# Reshaping a minibinder against an XRE family regulator

The target was an XRE family transcriptional regulator from Bacillaceae, possibly just one domain of it. The site lay toward its C-terminal end, on helices and adjoining loops, and the binder was a helical protein of 70 residues.

Target sequence: MAELKDRLRELRKENNFTQQEVAKFLDITESAYGFYEQGRNEPSVQRIKMLAKKYNVSVSYLTGETDEKRNYTSPDSDVNSAFYKYKDLDDEEIEFLDEQLEVFRRIRQNKIDRENRENKK

Starting binder: MSEKKKLMIGLLLGKLQGFDEEIVKEYAKEQMEIYGNEELVQKAYEEYKEMVKDLSEEEAVEKIMELFKN

Predicted complex (target, then binder):
């Protein structure tokens, strides 16, 4: 499994950010951020969560607990989290996807509600 | 956009978002009622099942984008 330092470097380069830009986002010095990518220090849980959100990946991916880069196996995931690389979608296309996602969520919720009623009986 | 393309996008979205196949199948059943065309939906669902056998997440996103643009 990859280490946090390796995931930070990979994601930063994929997004064309400098170390200075990421440091500014975290409200720390560039040197402090550089130590994260060198593996000399580890970011706090709060900073790990901020970075996971910034790069649109799960905390588990960022910390190296999974090789799944995104947490889109979850029915609760936002459609935009799945399409972050494809920001060319127009408003009608986004609306259509959101409408379909709402149908899936309703079907999922109905199944949960039915199972809860059966379990209480 | 054609009914088949809409169906395929919805099915791929369900897979992409991690919904169980039981839920994806129920989604397809609801689409049969909406479109009033069981054969269309059945064909789309079978095509979806074949397509996702070896489909990665990035490939699923790309396929959805292709369906929107064609």
């Amino acid at each position: 499994m990859a280490e946090l330092k390796d995931r930070l470097r990979e994601l930063r380069k994929e997004n064309n950010f400098t170390q200075q830009e990421v440091a500014k986002f975290l409200d720390i010095t560039e040197s402090a951020y550089g130590f994260y990518e060198q593996g000399r220090n580890e970011p706090s849980v709060q900073r790990i969560k901020m970075l996971a959100k910034k790069y649109n990946v799960s905390v588990s991916y960022l910390t190296g607990e999974t090789d799944e880069k995104r947490n889109y196996t979850s029915p609760d995931s936002d459609v935009n989290s799945a399409f972050y690389k494809y920001k060319d979608l127009d408003d009608e296309e986004i609306e259509f996807l959101d409408e379909q996602l709402e149908v899936f969520r309703r079907i999922r919720q109905n199944k949960i509600d039915r199972e809860n009623r059966e379990n209480k009986k | 956009m054609s009914e088949k393309k809409k169906l395929m996008i919805g099915l791929l979205l369900g897979k992409l978002q991690g919904f169980d196949e039981e839920i994806v199948k129920e989604y397809a059943k609801e689409q049969m009622e909406i479109y009033g065309n069981e054969e269309l939906v059945q064909k789309a669902y079978e095509e979806y099942k074949e397509m996702v056998k070896d489909l990665s997440e990035e490939e699923a996103v790309e396929k959805i984008m292709e369906l929107f643009k064609n």

All structures and binding changes described here were computed, not measured. Each step was compared with the working design, the best so far. Replaced residues belong to the binder and their contact partners to the target. Replacements always came in groups, so explanations are inferences.

## 1. Positions 17 and 18

Glutamine 17, which lay against Leu101, was changed to tyrosine, and glycine 18, which grazed Tyr72, Thr73 and Pro75, to alanine. This variant was predicted to bind more tightly and became the working design.

The tyrosine reached Thr73, Ser74, Ser77, Asp78, Ala82 and Leu101, and hydrogen-bonded to the backbone of Asp78 and Val79. A ring with a polar tip probably suited this partly polar pocket. The alanine made little contact.

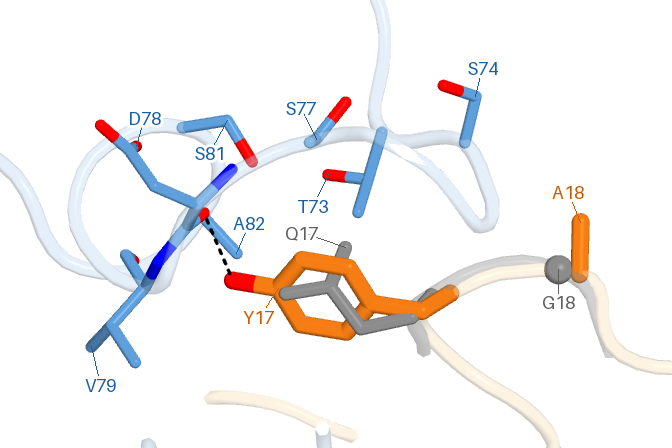
Glutamine 17 to tyrosine and glycine 18 to alanine near Asp78, Val79 and Ala82, with old side chains gray, new ones orange and target residues blue. Here and below, any dashes link polar atoms that lie close in one sampled model; only those that persist from model to model count as bonds in the text.

## 2. Positions 17, 23 and 24

Tyrosine 17 went from its pocket-filling ring to alanine, isoleucine 23 (on Ile107 and Arg108) to threonine, and valine 24 (on Phe104) to isoleucine. The computed effect on binding was negative, so the working design stayed.

Position 24 kept its contact, but the threonine lost Arg108 and the alanine only brushed Pro75 and Leu101. Emptying the pocket was the likeliest cost.

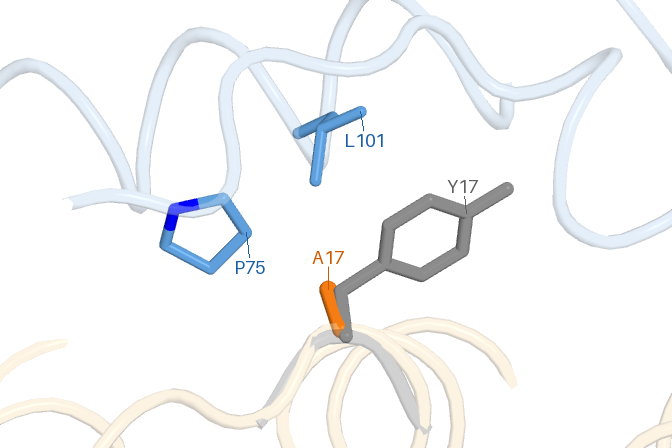
Tyrosine 17 to alanine near Pro75 and Leu101, with the old binder overlaid on the new pose.

## 3. Positions 1, 19, 27 and 30

Methionine 1, grazing Phe96, became isoleucine, as did phenylalanine 19, which met Pro75, Phe104, Arg105 and Arg108. Tyrosine 27, hydrogen-bonded to Gln100 and touching Val103 and Phe104, became leucine. Glutamate 30, paired with Arg106 and touching Ile107, became alanine. Predicted affinity was sharply reduced, and the set was dropped.

The binder could not be placed reliably. Removing two rings and a salt bridge together may have cost too much.

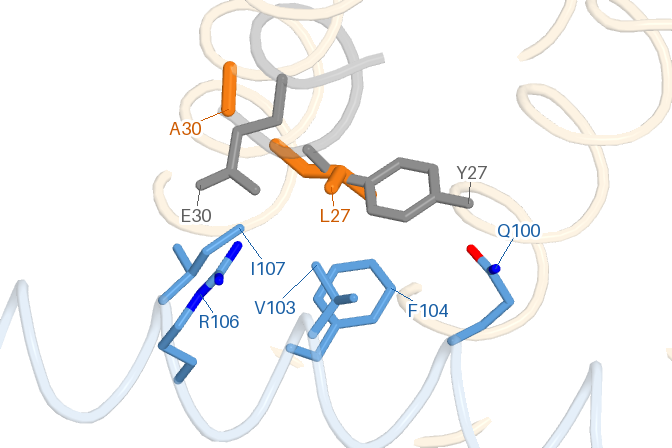
Tyrosine 27 to leucine and glutamate 30 to alanine near Gln100, Phe104 and Arg106.

## 4. Positions 19, 30 and 69

Phenylalanine 19, beside Phe104, was changed to glutamate, glutamate 30 to glutamine, and lysine 69 to leucine. The latter two had formed salt bridges with Arg106 and Asp88. When these were introduced, predicted binding declined, and they were discarded.

Both bridges vanished, and the new glutamate hardly touched the target. Despite nearby arginines, position 19 seemed to need a ring more than a charge.

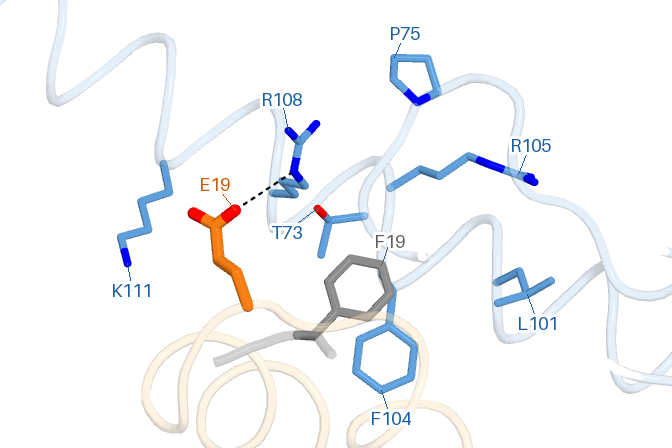
Phenylalanine 19 to glutamate near Pro75, Phe104 and Arg108.

## 5. Positions 23 and 61

Isoleucine 23 (on Ile107 and Arg108) became methionine, and valine 61 (on Phe83 and Tyr86) became alanine. With both in place, predicted binding fell, and the working design stood.

Methionine kept both partners, while alanine only skimmed its two. That lost packing may have mattered in this background.

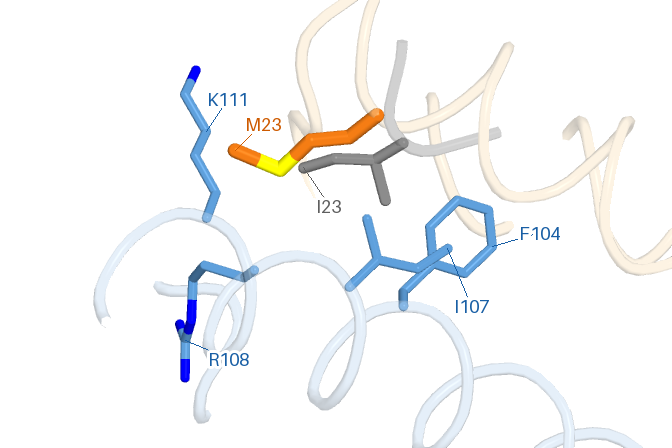
Isoleucine 23 to methionine near Ile107 and Arg108.

## 6. Positions 13, 16 and 68

Leucine 13 (on Phe83, Leu97 and Gln100) went to valine, leucine 16 (on Ala82 and Phe83) to glutamine, and phenylalanine 68 (on Leu89, Glu93, Phe96 and Leu97) to leucine. The variant was predicted to bind less tightly and was set aside.

The binder shifted, the glutamine found no lasting partner, and positions 13 and 68 both lost Leu97. The smaller side chains probably underfilled this hydrophobic surface.

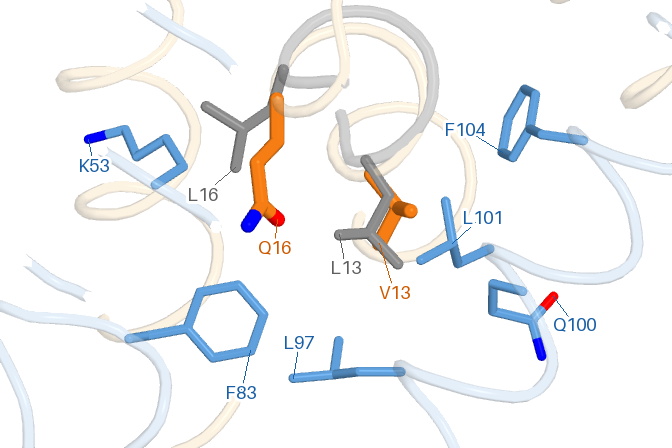
Leucine 13 to valine and leucine 16 to glutamine near Phe83, Leu97 and Leu101, with the old binder overlaid.

## 7. Positions 26, 30 and 64

Glutamate 26 (on Ile107) became methionine, glutamate 30 (paired with Arg106) isoleucine, and isoleucine 64 (on Phe83) tryptophan. The computed outcome was strongly negative for binding, and none was kept.

Position 30 traded its salt bridge for contact with Val103. The tryptophan reached Leu97, but its bulk may have displaced the binder's Leu13, which lost Phe83.

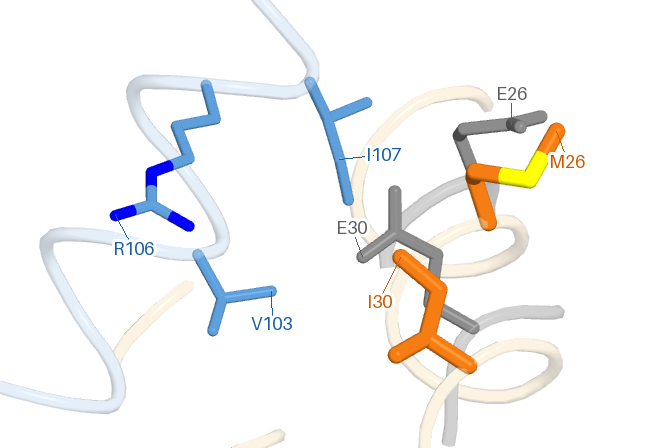
Glutamate 30 to isoleucine and glutamate 26 to methionine near Val103, Arg106 and Ile107.

## 8. Positions 14 and 17

Glycine 14, just brushing Phe104, was changed to phenylalanine, and tyrosine 17, anchored at Asp78 and Val79, to valine. The pair greatly reduced predicted affinity and was rejected.

The new ring met Val103, Phe104 and Ile107, but the binder moved and the valine touched only Phe104. Glycine had probably allowed a close approach that the ring blocked.

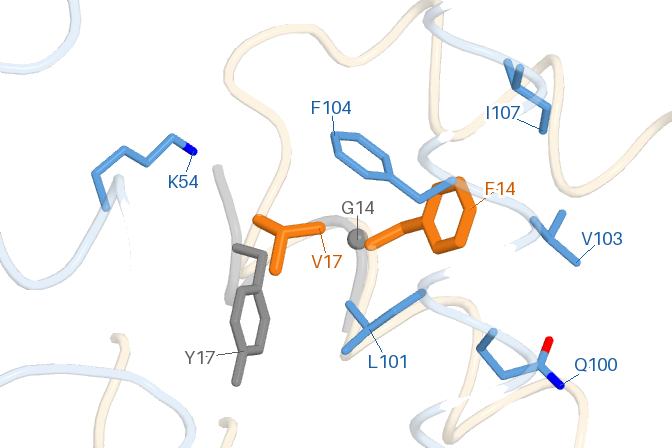
Tyrosine 17 to valine and glycine 14 to phenylalanine near Leu101, Phe104 and Ile107, with the old binder overlaid.

## 9. Positions 16, 65 and 68

Leucine 16 (on Ala82 and Phe83) became lysine, methionine 65 (on Phe83, Tyr86 and Leu89) alanine, and phenylalanine 68 (between Leu89 and Phe96) tyrosine. On their introduction, modelled binding declined, leaving the working design unchanged.

Position 16 made only a backbone hydrogen bond with Lys54, the alanine kept only Tyr86, and the tyrosine lost Phe96. Thinner hydrophobic packing was a plausible cause.

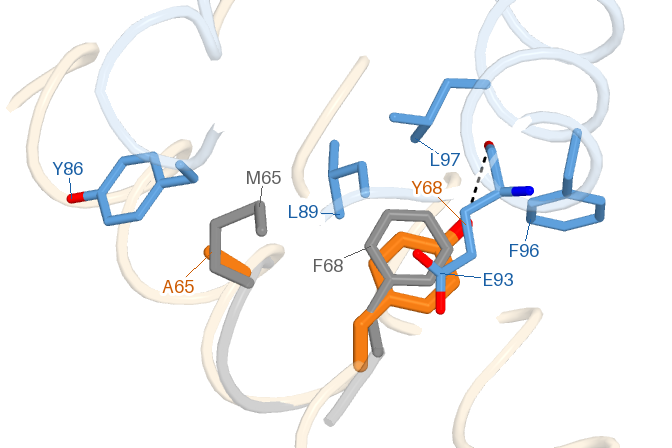
Phenylalanine 68 to tyrosine and methionine 65 to alanine near Tyr86, Leu89 and Phe96, with the old binder overlaid.

## 10. Positions 17 and 65

Tyrosine 17, in the Asp78 pocket, went to proline, and methionine 65 (on Phe83, Tyr86 and Leu89) to phenylalanine. With these in place, predicted binding fell, and neither was retained.

Phenylalanine kept all three partners, whereas proline held none. The vacated pocket again seemed responsible, and proline can also distort a helix.

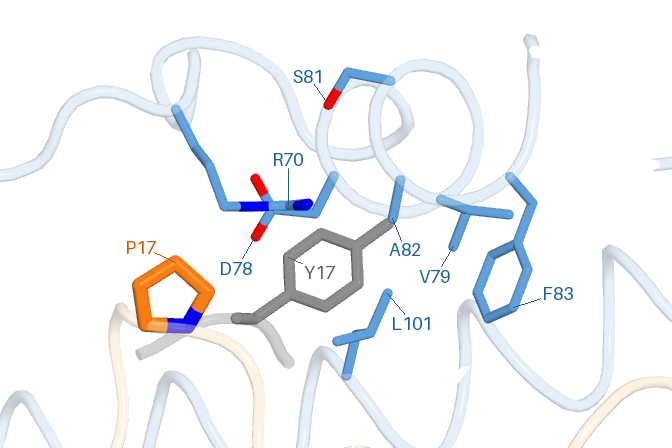
Tyrosine 17 to proline near Asp78, Val79 and Ala82.

## 11. Positions 10, 13, 20 and 65

Glycine 10 (grazing Gln100 and Phe104) became lysine, leucine 13 (on Phe83, Leu97 and Gln100) phenylalanine, aspartate 20 (paired with Lys111) tyrosine, and methionine 65 (on Phe83, Tyr86 and Leu89) tryptophan. The variant was predicted to bind far less tightly and was abandoned.

No dependable arrangement of the complex emerged. All four side chains grew, so crowding was plausible but unconfirmed.

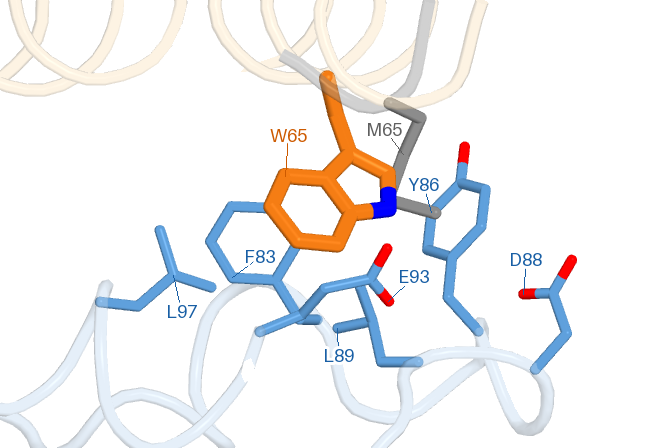
Methionine 65 to tryptophan near Phe83, Tyr86 and Leu89, with the variant overlaid on the earlier pose.

## 12. Positions 6 and 17

Lysine 6 (on Phe96) was changed to arginine, and tyrosine 17, hydrogen-bonded to Asp78 and Val79, to glutamate. The computed result was negative for binding, so the working design remained.

Arginine kept Phe96, but glutamate touched only Leu101. A carboxylate could supply neither the ring's surface nor its hydrogen-bond donor.

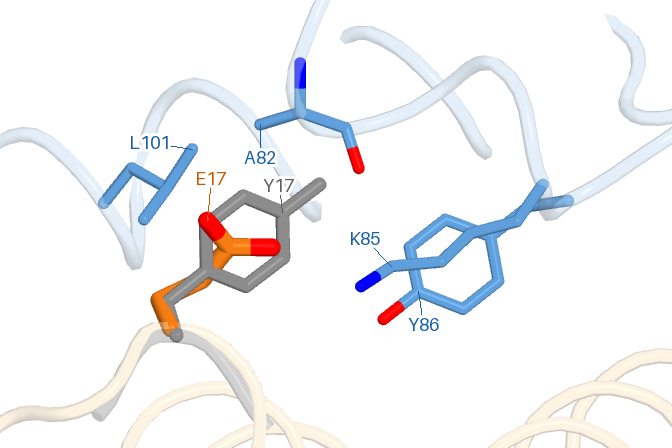
Tyrosine 17 to glutamate near Ala82 and Leu101, with the old binder overlaid.

## 13. Positions 16, 57 and 69

Leucine 16 (on Ala82 and Phe83) became alanine, glutamate 57 (on Tyr72) glutamine, and lysine 69 (paired with Asp88) asparagine. The set enhanced predicted affinity and gave the new working design.

Glutamine hydrogen-bonded to the Thr73 backbone, while the other two made little contact. The binder's Tyr17 gained Phe83, perhaps using room the leucine had freed.

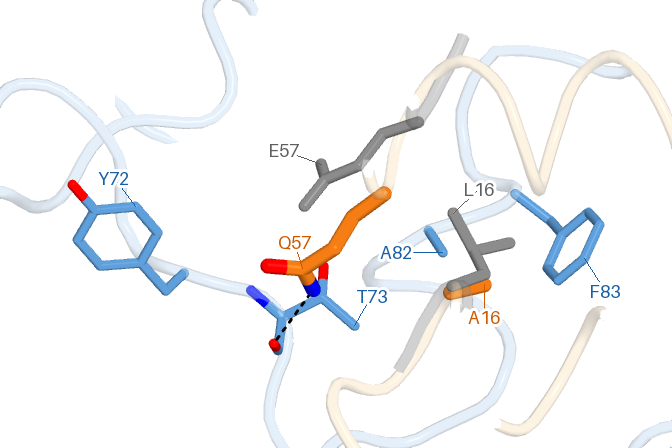
Glutamate 57 to glutamine and leucine 16 to alanine near Tyr72, Thr73 and Phe83.

## 14. Positions 61 and 68

Valine 61 (on Ala82, Phe83 and Tyr86) went to leucine, and phenylalanine 68 (on Leu89, Glu93 and Leu97) to isoleucine. Once they were introduced, predicted binding declined, and both were dropped.

Position 61 lost Tyr86, position 68 lost Leu97, and the binder's Tyr17 lost its bond to Val79. Isoleucine apparently lacked the ring's reach.

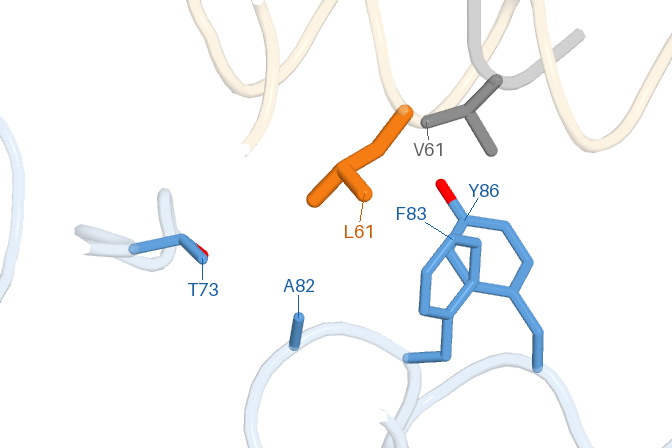
Valine 61 to leucine near Ala82, Phe83 and Tyr86.

## 15. Positions 18, 19, 30 and 61

Alanine 18 (grazing Thr73 and Pro75) became isoleucine, phenylalanine 19 (between Pro75 and Arg108) tyrosine, glutamate 30 (paired with Arg106) glutamine, and valine 61 (on Ala82, Phe83 and Tyr86) phenylalanine. With all four in place, modelled binding fell steeply, and none was carried forward.

Position 61 kept its partners and the isoleucine met Phe104, but position 19 disengaged and the salt bridge disappeared. Added bulk may have pushed the binder's loop out of place.

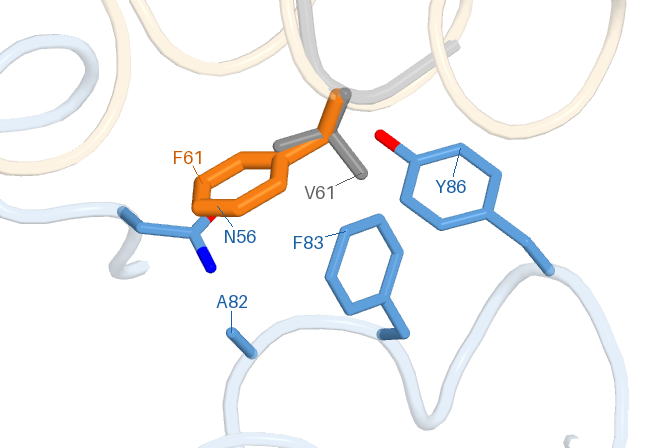
Valine 61 to phenylalanine near Ala82, Phe83 and Tyr86, with the old binder overlaid.

## 16. Positions 6, 23, 61 and 62

Lysine 6 (on Phe96) became arginine, isoleucine 23 (on Ile107, Arg108 and Lys111) methionine, valine 61 (on Ala82, Phe83 and Tyr86) alanine, and glutamate 62 (grazing Tyr86) lysine. This variant was predicted to bind more tightly and became the working design.

The replaced residues gained no partners, but the binder's Tyr17 hydrogen-bonded to the Ala82 backbone and its Asp20 paired with Lys111. The same replacements at 23 and 61 had fared worse in step 5, so context evidently mattered, though the contacts did not show how.

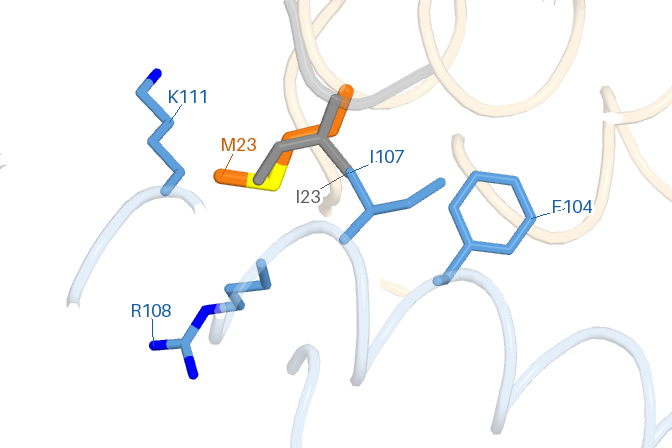
Isoleucine 23 to methionine near Ile107, Arg108 and Lys111.

## 17. Positions 61, 65 and 68

Alanine 61 (on Phe83) went to threonine, methionine 65 (on Phe83, Tyr86 and Leu89) to lysine, and phenylalanine 68 (on Leu89, Glu93, Phe96 and Leu97) to arginine. The computed outcome was strongly negative for binding, and the set was discarded.

Arginine paired with Glu93 and lysine bonded to the Lys85 backbone, but these positions lost Phe83, Phe96 and Leu97. The polar contacts apparently could not repay the lost hydrophobic packing.

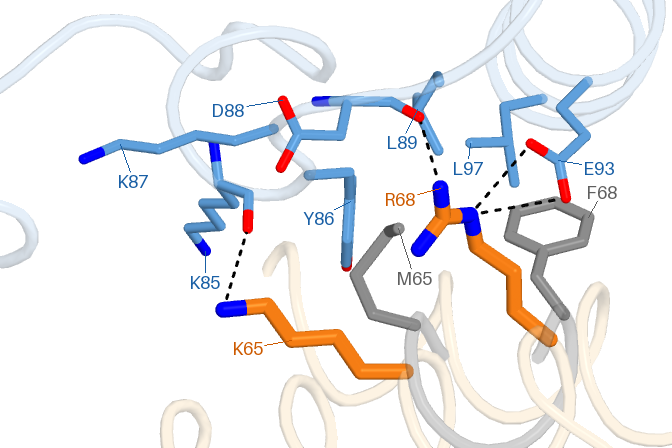
Phenylalanine 68 to arginine and methionine 65 to lysine near Lys85, Glu93 and Leu97.

## 18. Positions 18, 26, 61 and 65

Alanine 18 (grazing Thr73 and Pro75) became valine, glutamate 26 (on Ile107) methionine, alanine 61 (on Phe83) glycine, and methionine 65 (on Phe83, Tyr86 and Leu89) phenylalanine. Predicted affinity was greatly reduced, and the working design stood.

Position 26 kept Ile107, but the valine and glycine held no contacts and the ring exchanged Phe83 for Tyr84. The binder's Leu13 also lost Phe83, suggesting that packing there had loosened.

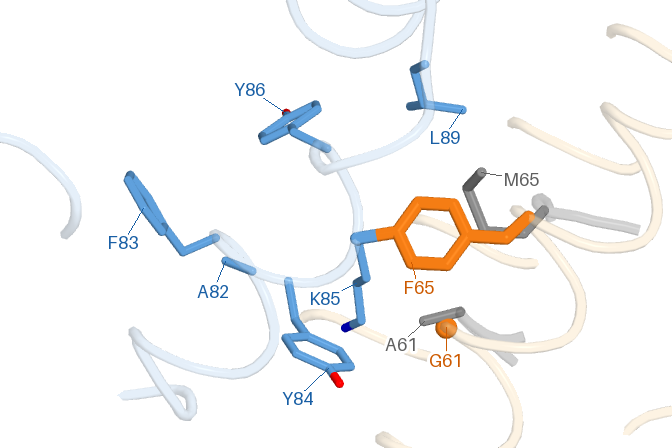
Methionine 65 to phenylalanine and alanine 61 to glycine near Phe83, Tyr84 and Tyr86.

## The final design and the target's preferences

The best design came from step 16 and also carried the replacements of steps 1 and 13. It was predicted to bind far better than the starting binder, with a confidently modelled interface.

Final binder: MSEKKRLMIGLLLGKAYAFDEEMVKEYAKEQMEIYGNEELVQKAYEEYKEMVKDLSQEEAAKKIMELFNN

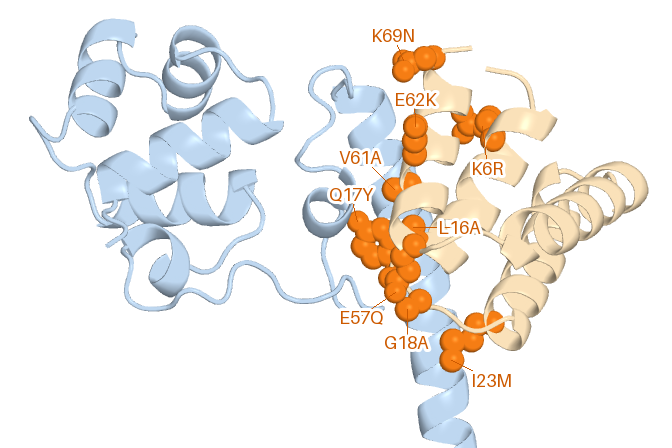
The final complex, with the target pale blue, the binder pale orange and side chains differing from the start as orange spheres.

The predictions favored a tyrosine at binder position 17, packing in the pocket and hydrogen-bonding to the target's backbone at Asp78, Val79 and Ala82. They also favored the binder's Leu13, Ile64, Met65 and Phe68 as hydrophobic cover for the target's Phe83, Leu89, Phe96 and Leu97. The binder's Phe19 and Tyr27 supplied rings against the target's Phe104, while its Glu30 paired with Arg106 and its Asp20 and Glu22 with Lys111.

With no replacement tested alone, the cautions were tentative. The predictions favored keeping binder positions 10, 14 and 18 small, with alanine at 16 and 61 in the final background. They disfavored losing the rings at 17, 19, 27 or 68, neutralizing position 30, adding bulk at 13 or 64, and putting charge at 65 or 68.